The target was an AraC family transcriptional regulator from an unclassified Bradyrhizobium, possibly a single domain of the full protein. Its site spanned several helices and loops, mixing hydrophobic and polar side chains with numerous arginines. All structures and binding effects described here were computed, and none was measured.

Target sequence: MVMRFRELIEQHYRDHPPLGFYARKLGVTTARLNSCCRVTTGRSSLALINDRLLTEAKRSLLYSDMTVNEIGVALGYDDAAYFNRFFSRRVGLPPGRFRDTPYLGTAEVDRVHWIKLEL

Starting design, a 93-residue minibinder: MEELLEEMLETVRELKEYVKKHGPPEDDDQKVIEMADELYEKVLEVGRRRGLSPSEMLRPFRVRHFVTDLSGAYKDADEMEKIIERELEKERQ

Folding the sequences together gives this model.
């Protein structure tokens, strides 16, 4: 189930559908979907959706020339205030400040190194 | 239309009372998730009755980001309430 849920997130995350949309496509209730996500990943279903939006936001901030406003629009946010609120609450920094922070490049290197050590 | 908007207003007011009583919802609060899904579907129905696309209808009601980001639930519900009240006033004229 969770793999199918992640596939649906990839197809729809920019459209910001409610959790009920995903649950209906999977043939389950939102409560069942949440329970499956918690058991399999340790995270709620909404957390998985928001993780995908956040990952894409970070990628765009670090690896594109898009403005913060353009990134918000590309991710389907109705205005910059929603995108800034979403990003700041989860990262602890505004999007522009995050773009200037070098330690995220280091974190990605550390993740790759850690994975190689574990194999 | 009026009945639909009145149902939406009732749901939004219930949401505000729920969040006021219980504090900011966790992202797995099933009661808030169900109310958000209900509001979303009713906004789509308003759009269908007006001949509008989903994006043309979801944006003015400010419901689209509420359904995935519950962290601002009270403030978002308060804004939606004001929008619905204006729409009801228009329908009653």

Each trial edited the best binder so far, termed the parent, and was compared with it.

The first trial combined D27L, D28N and D76W, and predicted binding was sharply reduced. Binder loop residues Asp27 and Asp28 had engaged target Ser44 and Arg38, respectively, while Asp76 in helix 5 had paired with target Arg85. No reliable pose emerged, possibly because these acids had complemented a basic surface.

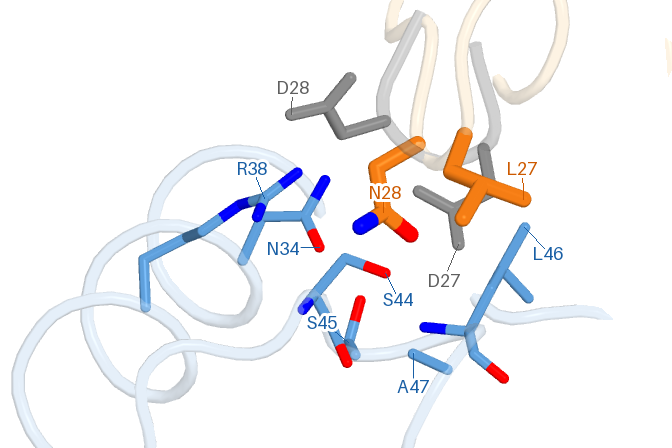
D27L and D28N overlaid on the parent's pose near target Arg38, Ser44 and Leu46, with old side chains gray, new ones orange and target residues blue. Here and below, any dashes link polar atoms that lie close in one sampled model; the description keeps to bonds found in a majority of the models.

Trial 2 introduced D37Q, T68I and D76E, which together were predicted to boost binding and were carried forward. In helix 4, Ile68 kept the backbone hydrogen bond to target Asn50 and added packing against target His16 and Leu46. Gln37 in helix 2 traded a salt bridge with target Arg24 for a hydrogen bond to the target Gly20 backbone, while Glu76 only grazed target Arg85. The added hydrophobic contact was a plausible, though not isolated, cause.

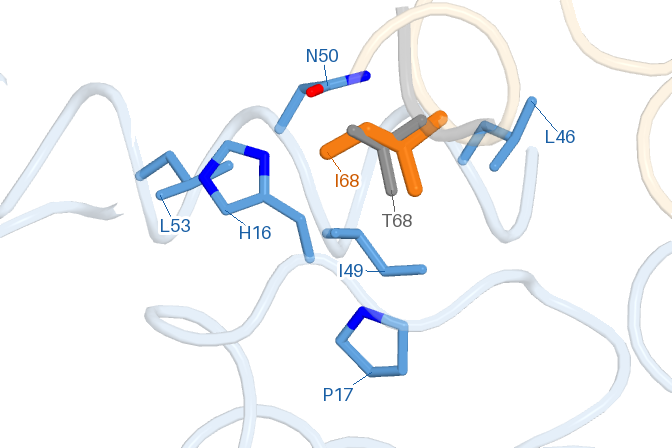
T68I beside target His16, Leu46 and Asn50.

With E76Y alone, the design in trial 3 was expected to be a weaker binder. Tyrosine found no lasting partner, and binder Ile33 and Ile68 lost contact with target Leu46. Even a loosely placed acid may have suited target Arg85 better than an aromatic ring.

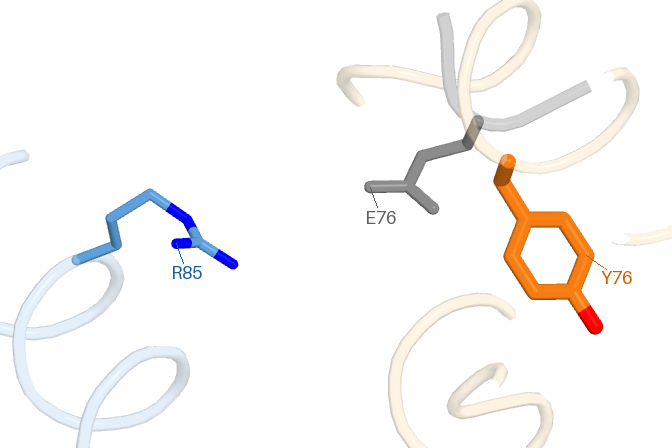
E76Y near target Arg85.

In trial 4, R64Y, I68G and D69G greatly reduced predicted binding, leaving no dependable pose. Arg64 in helix 4 had bonded to target Asp78 and the Gly76 backbone, and Asp69 in the following loop had paired with target Arg89 and Arg90. The edits removed both charges along with the Ile68 side chain, and the glycines may also have loosened the backbone.

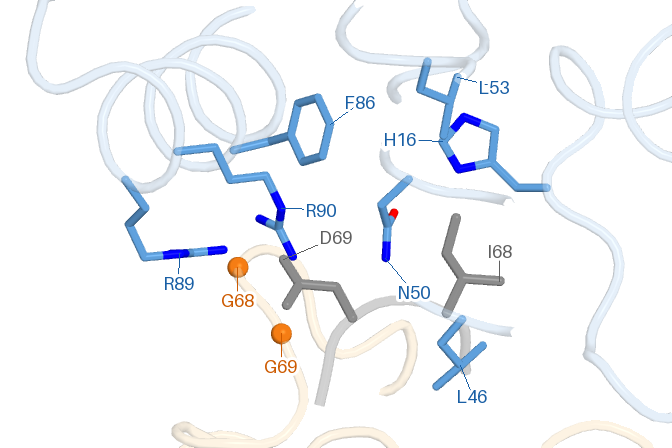
I68G and D69G on the parent's pose, near target His16, Leu46, Arg89 and Arg90.

Trial 5 tested H65R, which was predicted to diminish binding severely. His65 in helix 4 had nestled among target His16, Tyr77, Asp78 and Tyr82, hydrogen bonding to His16 and Asp78. Arginine instead reached target Asp79, retained Tyr82 and approached the like-charged Arg85. The pocket apparently favored a compact polar ring over a long cation.

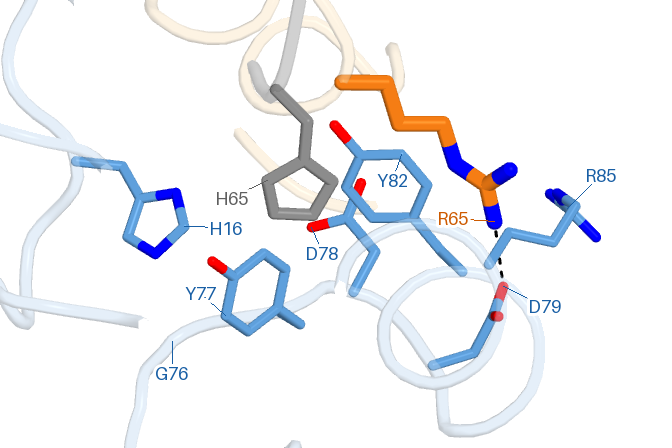
H65R among target His16, Tyr77, Asp78, Asp79, Tyr82 and Arg85.

D27N, E41I and R64K made up trial 6, and a much weaker binder was expected. Glu41 in helix 2 had only brushed target Arg24, whereas Asp27 and Arg64 had made firmer contacts. Lysine preserves charge but lacks arginine's broad hydrogen-bonding group; without a credible pose, however, its share of the loss was unclear.

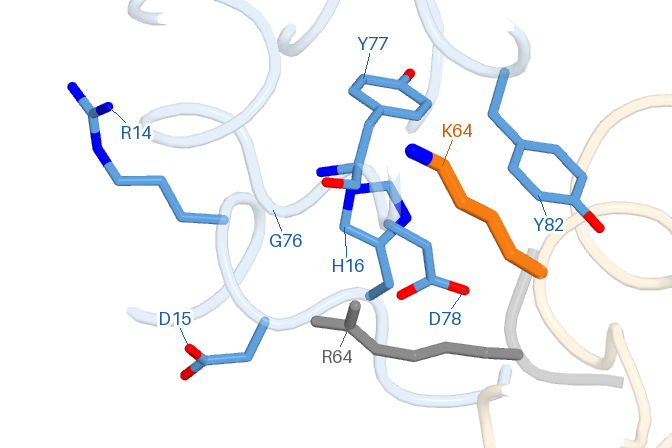
R64K superimposed on the parent's pose near target Gly76 and Asp78.

Predicted binding fell steeply with R64L, I68Y and D69P in trial 7, and the complex could not be modelled confidently. Leucine and proline could not replace the salt bridges to target Asp78, Arg89 and Arg90, and tyrosine may have crowded the space beside target His16.

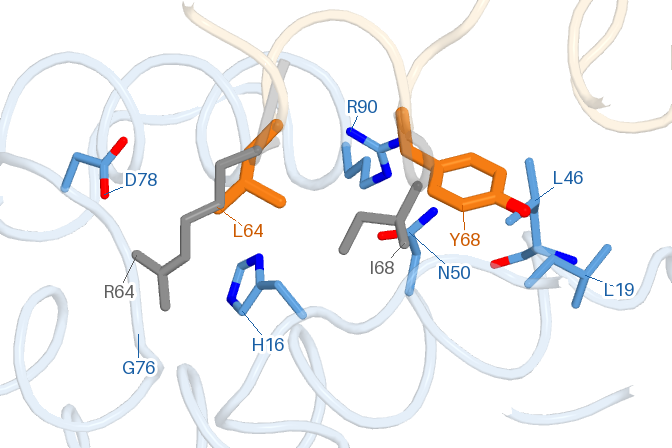
I68Y and R64L on the parent's pose, near target His16, Leu46 and Asp78.

Trial 8, comprising Y40F, V67L and D69G, was also predicted to diminish binding greatly. Tyr40 in helix 2 and Val67 in helix 4 had both rested against target Pro18. Their replacements were conservative, making the loss of binder Asp69 a reasonable suspect, although no trustworthy pose was available to check this.

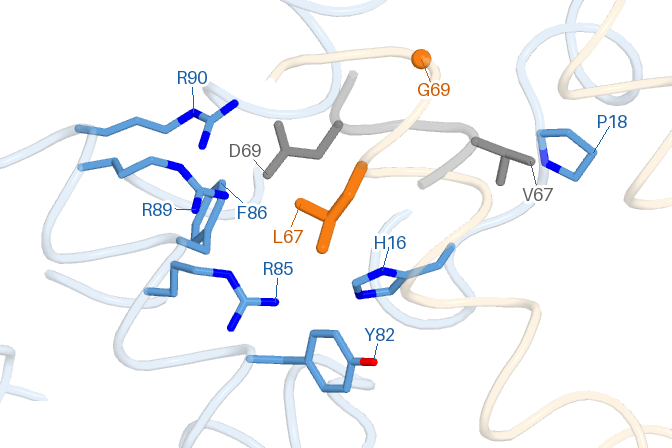
V67L and D69G overlaid on the parent's pose near target Pro18, Arg89 and Arg90.

For R59V, I68G and D69G in trial 9, predicted binding was heavily reduced and the pose uncertain. Arg59 in helix 3 had lain against target Asp78. The glycine pair, shared with trial 4, again removed neighboring hydrophobic and charged contacts.

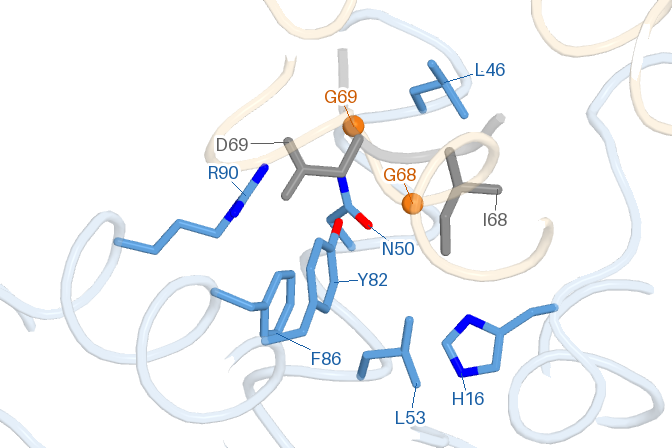
I68G and D69G near target His16, Leu46 and Arg90.

The single edit I68M in trial 10 was expected to give a far weaker binder. Methionine kept target His16 and Asn50 but touched Ile49 instead of Leu46. Nearby, binder Arg64 and His65 lost their hydrogen bonds to target Gly76 and His16, respectively. Isoleucine's branched, less flexible shape may have helped seat this helix.

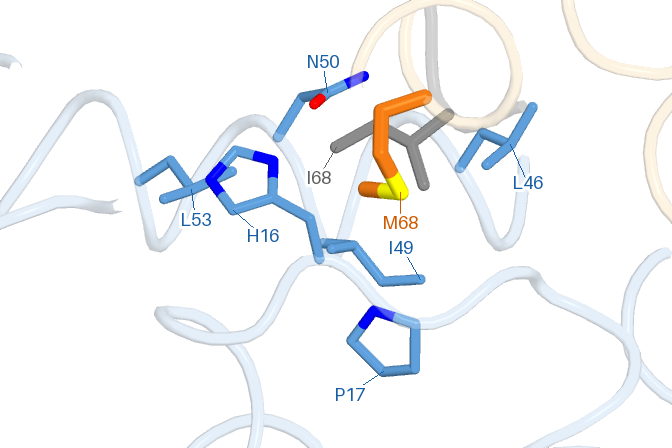
I68M beside target His16, Leu46, Ile49 and Asn50.

Trial 11 joined Q30I, R59V and D69G, and predicted binding dropped markedly. Gln30 in helix 2 had hydrogen bonded to target Thr30 and the Ala31 backbone, which an isoleucine side chain cannot do. Yet binder Asp69 was also removed, and with no settled pose the edits could not be judged separately.

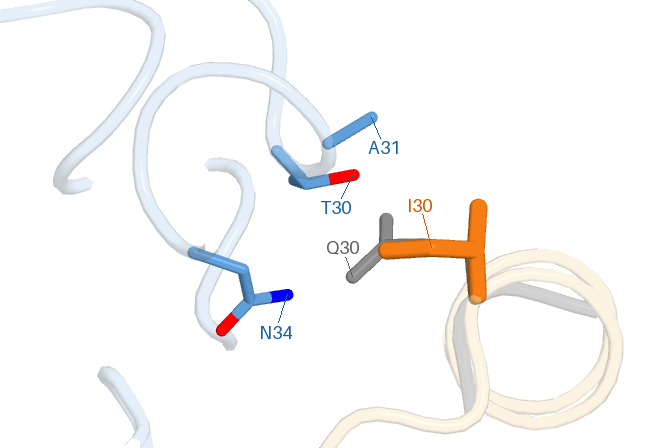
Q30I placed on the parent's pose near target Thr30, Ala31 and Asn34.

In trial 12, D27E, R64Q and S71M were predicted to diminish binding substantially. Glu27 exchanged target Ser44 for Asn50 and Arg90, and Met71 in the loop packed against target Arg89 as serine had. Gln64 lost the salt bridge to target Asp78 and scarcely reached Gly76, a loss that may have outweighed the new contacts.

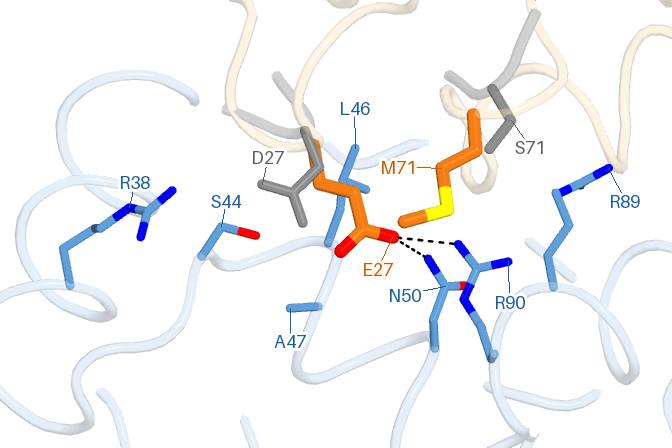
D27E and S71M near target Ser44, Asn50, Arg89 and Arg90.

A much weaker binder was expected from E41Q, R62F and I68E in trial 13, which gave no convincing pose. Replacing binder loop residue Arg62 removed a like charge near target Arg85, but putting an acid where Ile68 had packed against target Leu46 may have cost more.

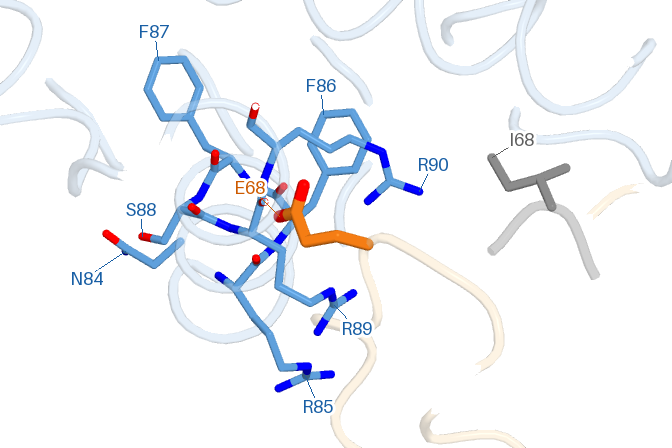
I68E overlaid on the parent's pose, shown with target Arg85, Phe86, Arg89 and Arg90.

Trial 14 brought together R64I, V67Y and I68L, and predicted binding was again greatly reduced. The pose was unresolved, but the edits removed the charge facing target Asp78, enlarged the residue against Pro18 and altered the branching beside His16. Hydrophobicity alone seemed insufficient along helix 4.

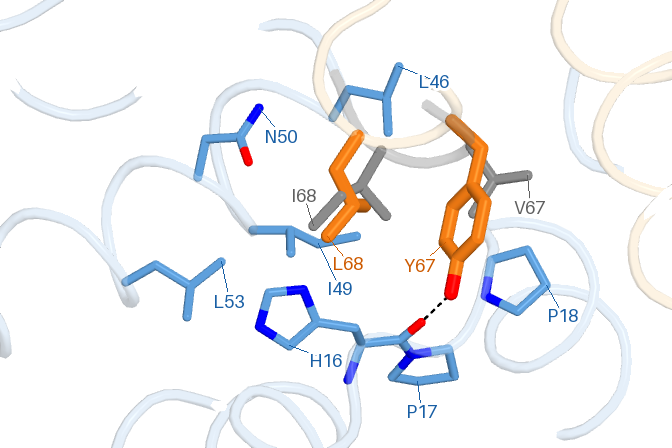
I68L and V67Y near target His16, Pro18 and Leu46.

With Q30M in trial 15, predicted binding was improved, and the variant became the parent. Methionine gave up glutamine's hydrogen bonds and packed against target Thr30 and Asn34. This suggested that a flexible nonpolar chain suited the patch better than an amide, whose bonds would have competed with water.

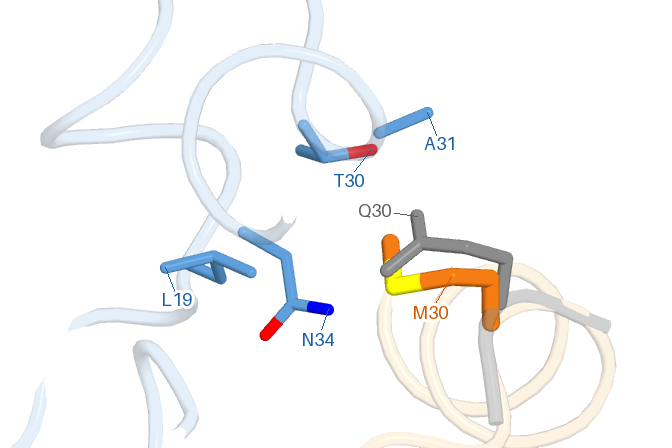
Q30M beside target Thr30, Ala31 and Asn34.

Trial 16 made only D69E, which was predicted to diminish binding sharply. Glutamate paired with target Arg90 but no longer Arg89, while binder Arg64 and His65 lost hydrogen bonds to target Gly76 and His16, respectively. Since the charge was preserved, the extra length probably disturbed the fit of the adjoining helix.

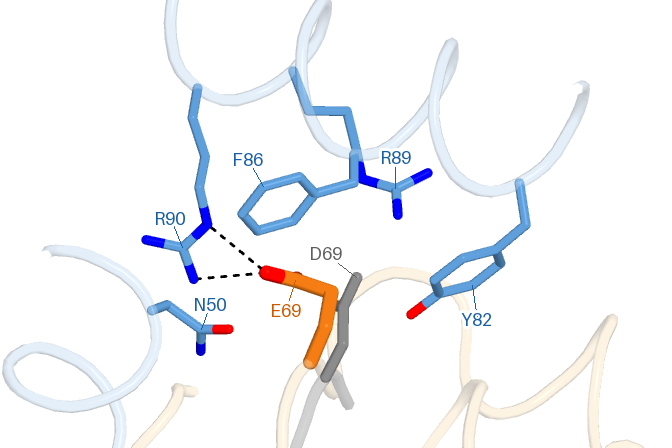
D69E near target Arg89 and Arg90.

E10K, M57A and G72D, in trial 17, were expected to yield a stronger binder and were all retained. Positions 10 and 57, in helices 1 and 3, had no persistent target contact before or after. Loop residue Asp72 gained a salt bridge to target Arg89, and binder Glu76 now paired with target Arg85, although Ile68 lost some packing. Better charge pairing was the likeliest explanation, but effects on the binder's fold could not be excluded.

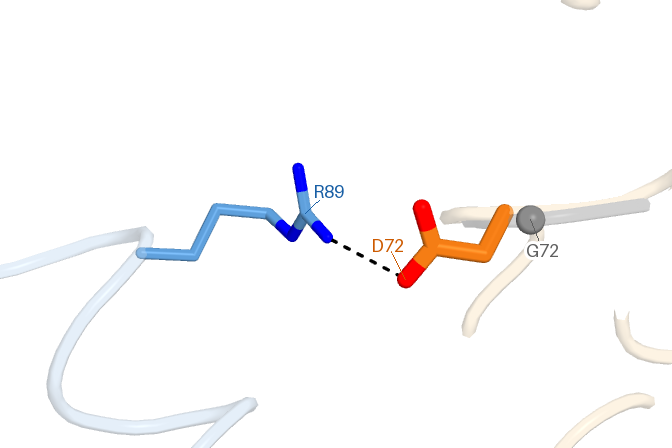
G72D beside target Arg89.

After R59E in trial 18, predicted binding was essentially unchanged, and the parent was kept. Glutamate still lay against target Asp78 despite their like charges, suggesting that charge mattered little at this position.

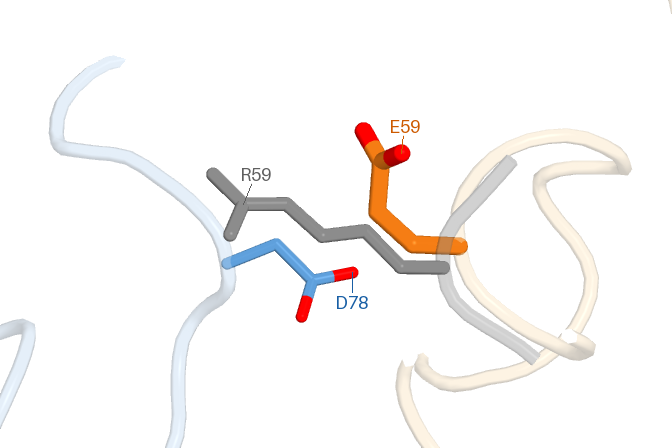
R59E beside target Asp78.

The best design was therefore that of trial 17, carrying E10K, Q30M, D37Q, M57A, T68I, G72D and D76E. It had a confidently modelled interface and was expected to be a far stronger binder than the start.

Final sequence: MEELLEEMLKTVRELKEYVKKHGPPEDDDMKVIEMAQELYEKVLEVGRRRGLSPSEALRPFRVRHFVIDLSDAYKEADEMEKIIERELEKERQ

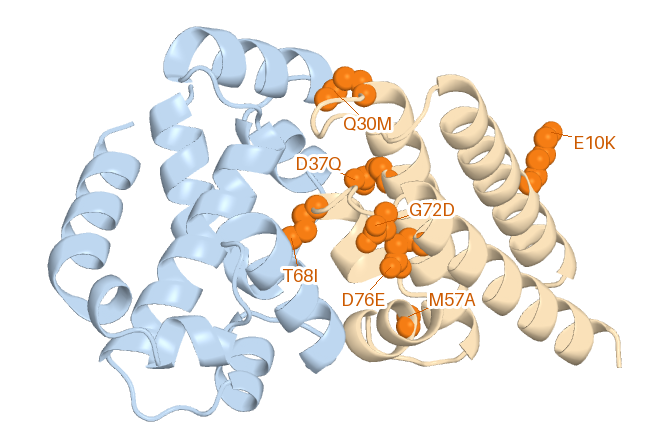
The final complex, with the target pale blue, the binder pale orange and side chains that differ from the start as orange spheres.

Overall, the predictions favored a closely fitted helix 4 and following loop: a compact histidine at 65 among target His16, Tyr77, Asp78 and Tyr82, a branched isoleucine at 68 against target His16, and a short aspartate at 69 facing target Arg90. Arginine at 64, paired with target Asp78, also appeared important, though it was never changed alone. Acids at 72 and 76 complemented target Arg89 and Arg85, and methionine at 30 suited the patch around target Thr30. Binder Ile33 and Leu70 covered target Leu46, while Gln37, Tyr40 and Val67 covered target Pro18, although their separate contributions were untested. The predictions argued against arginine at 65, methionine at 68, glutamate at 69 and tyrosine at 76, and against combinations that stripped the charge from 64 or 69.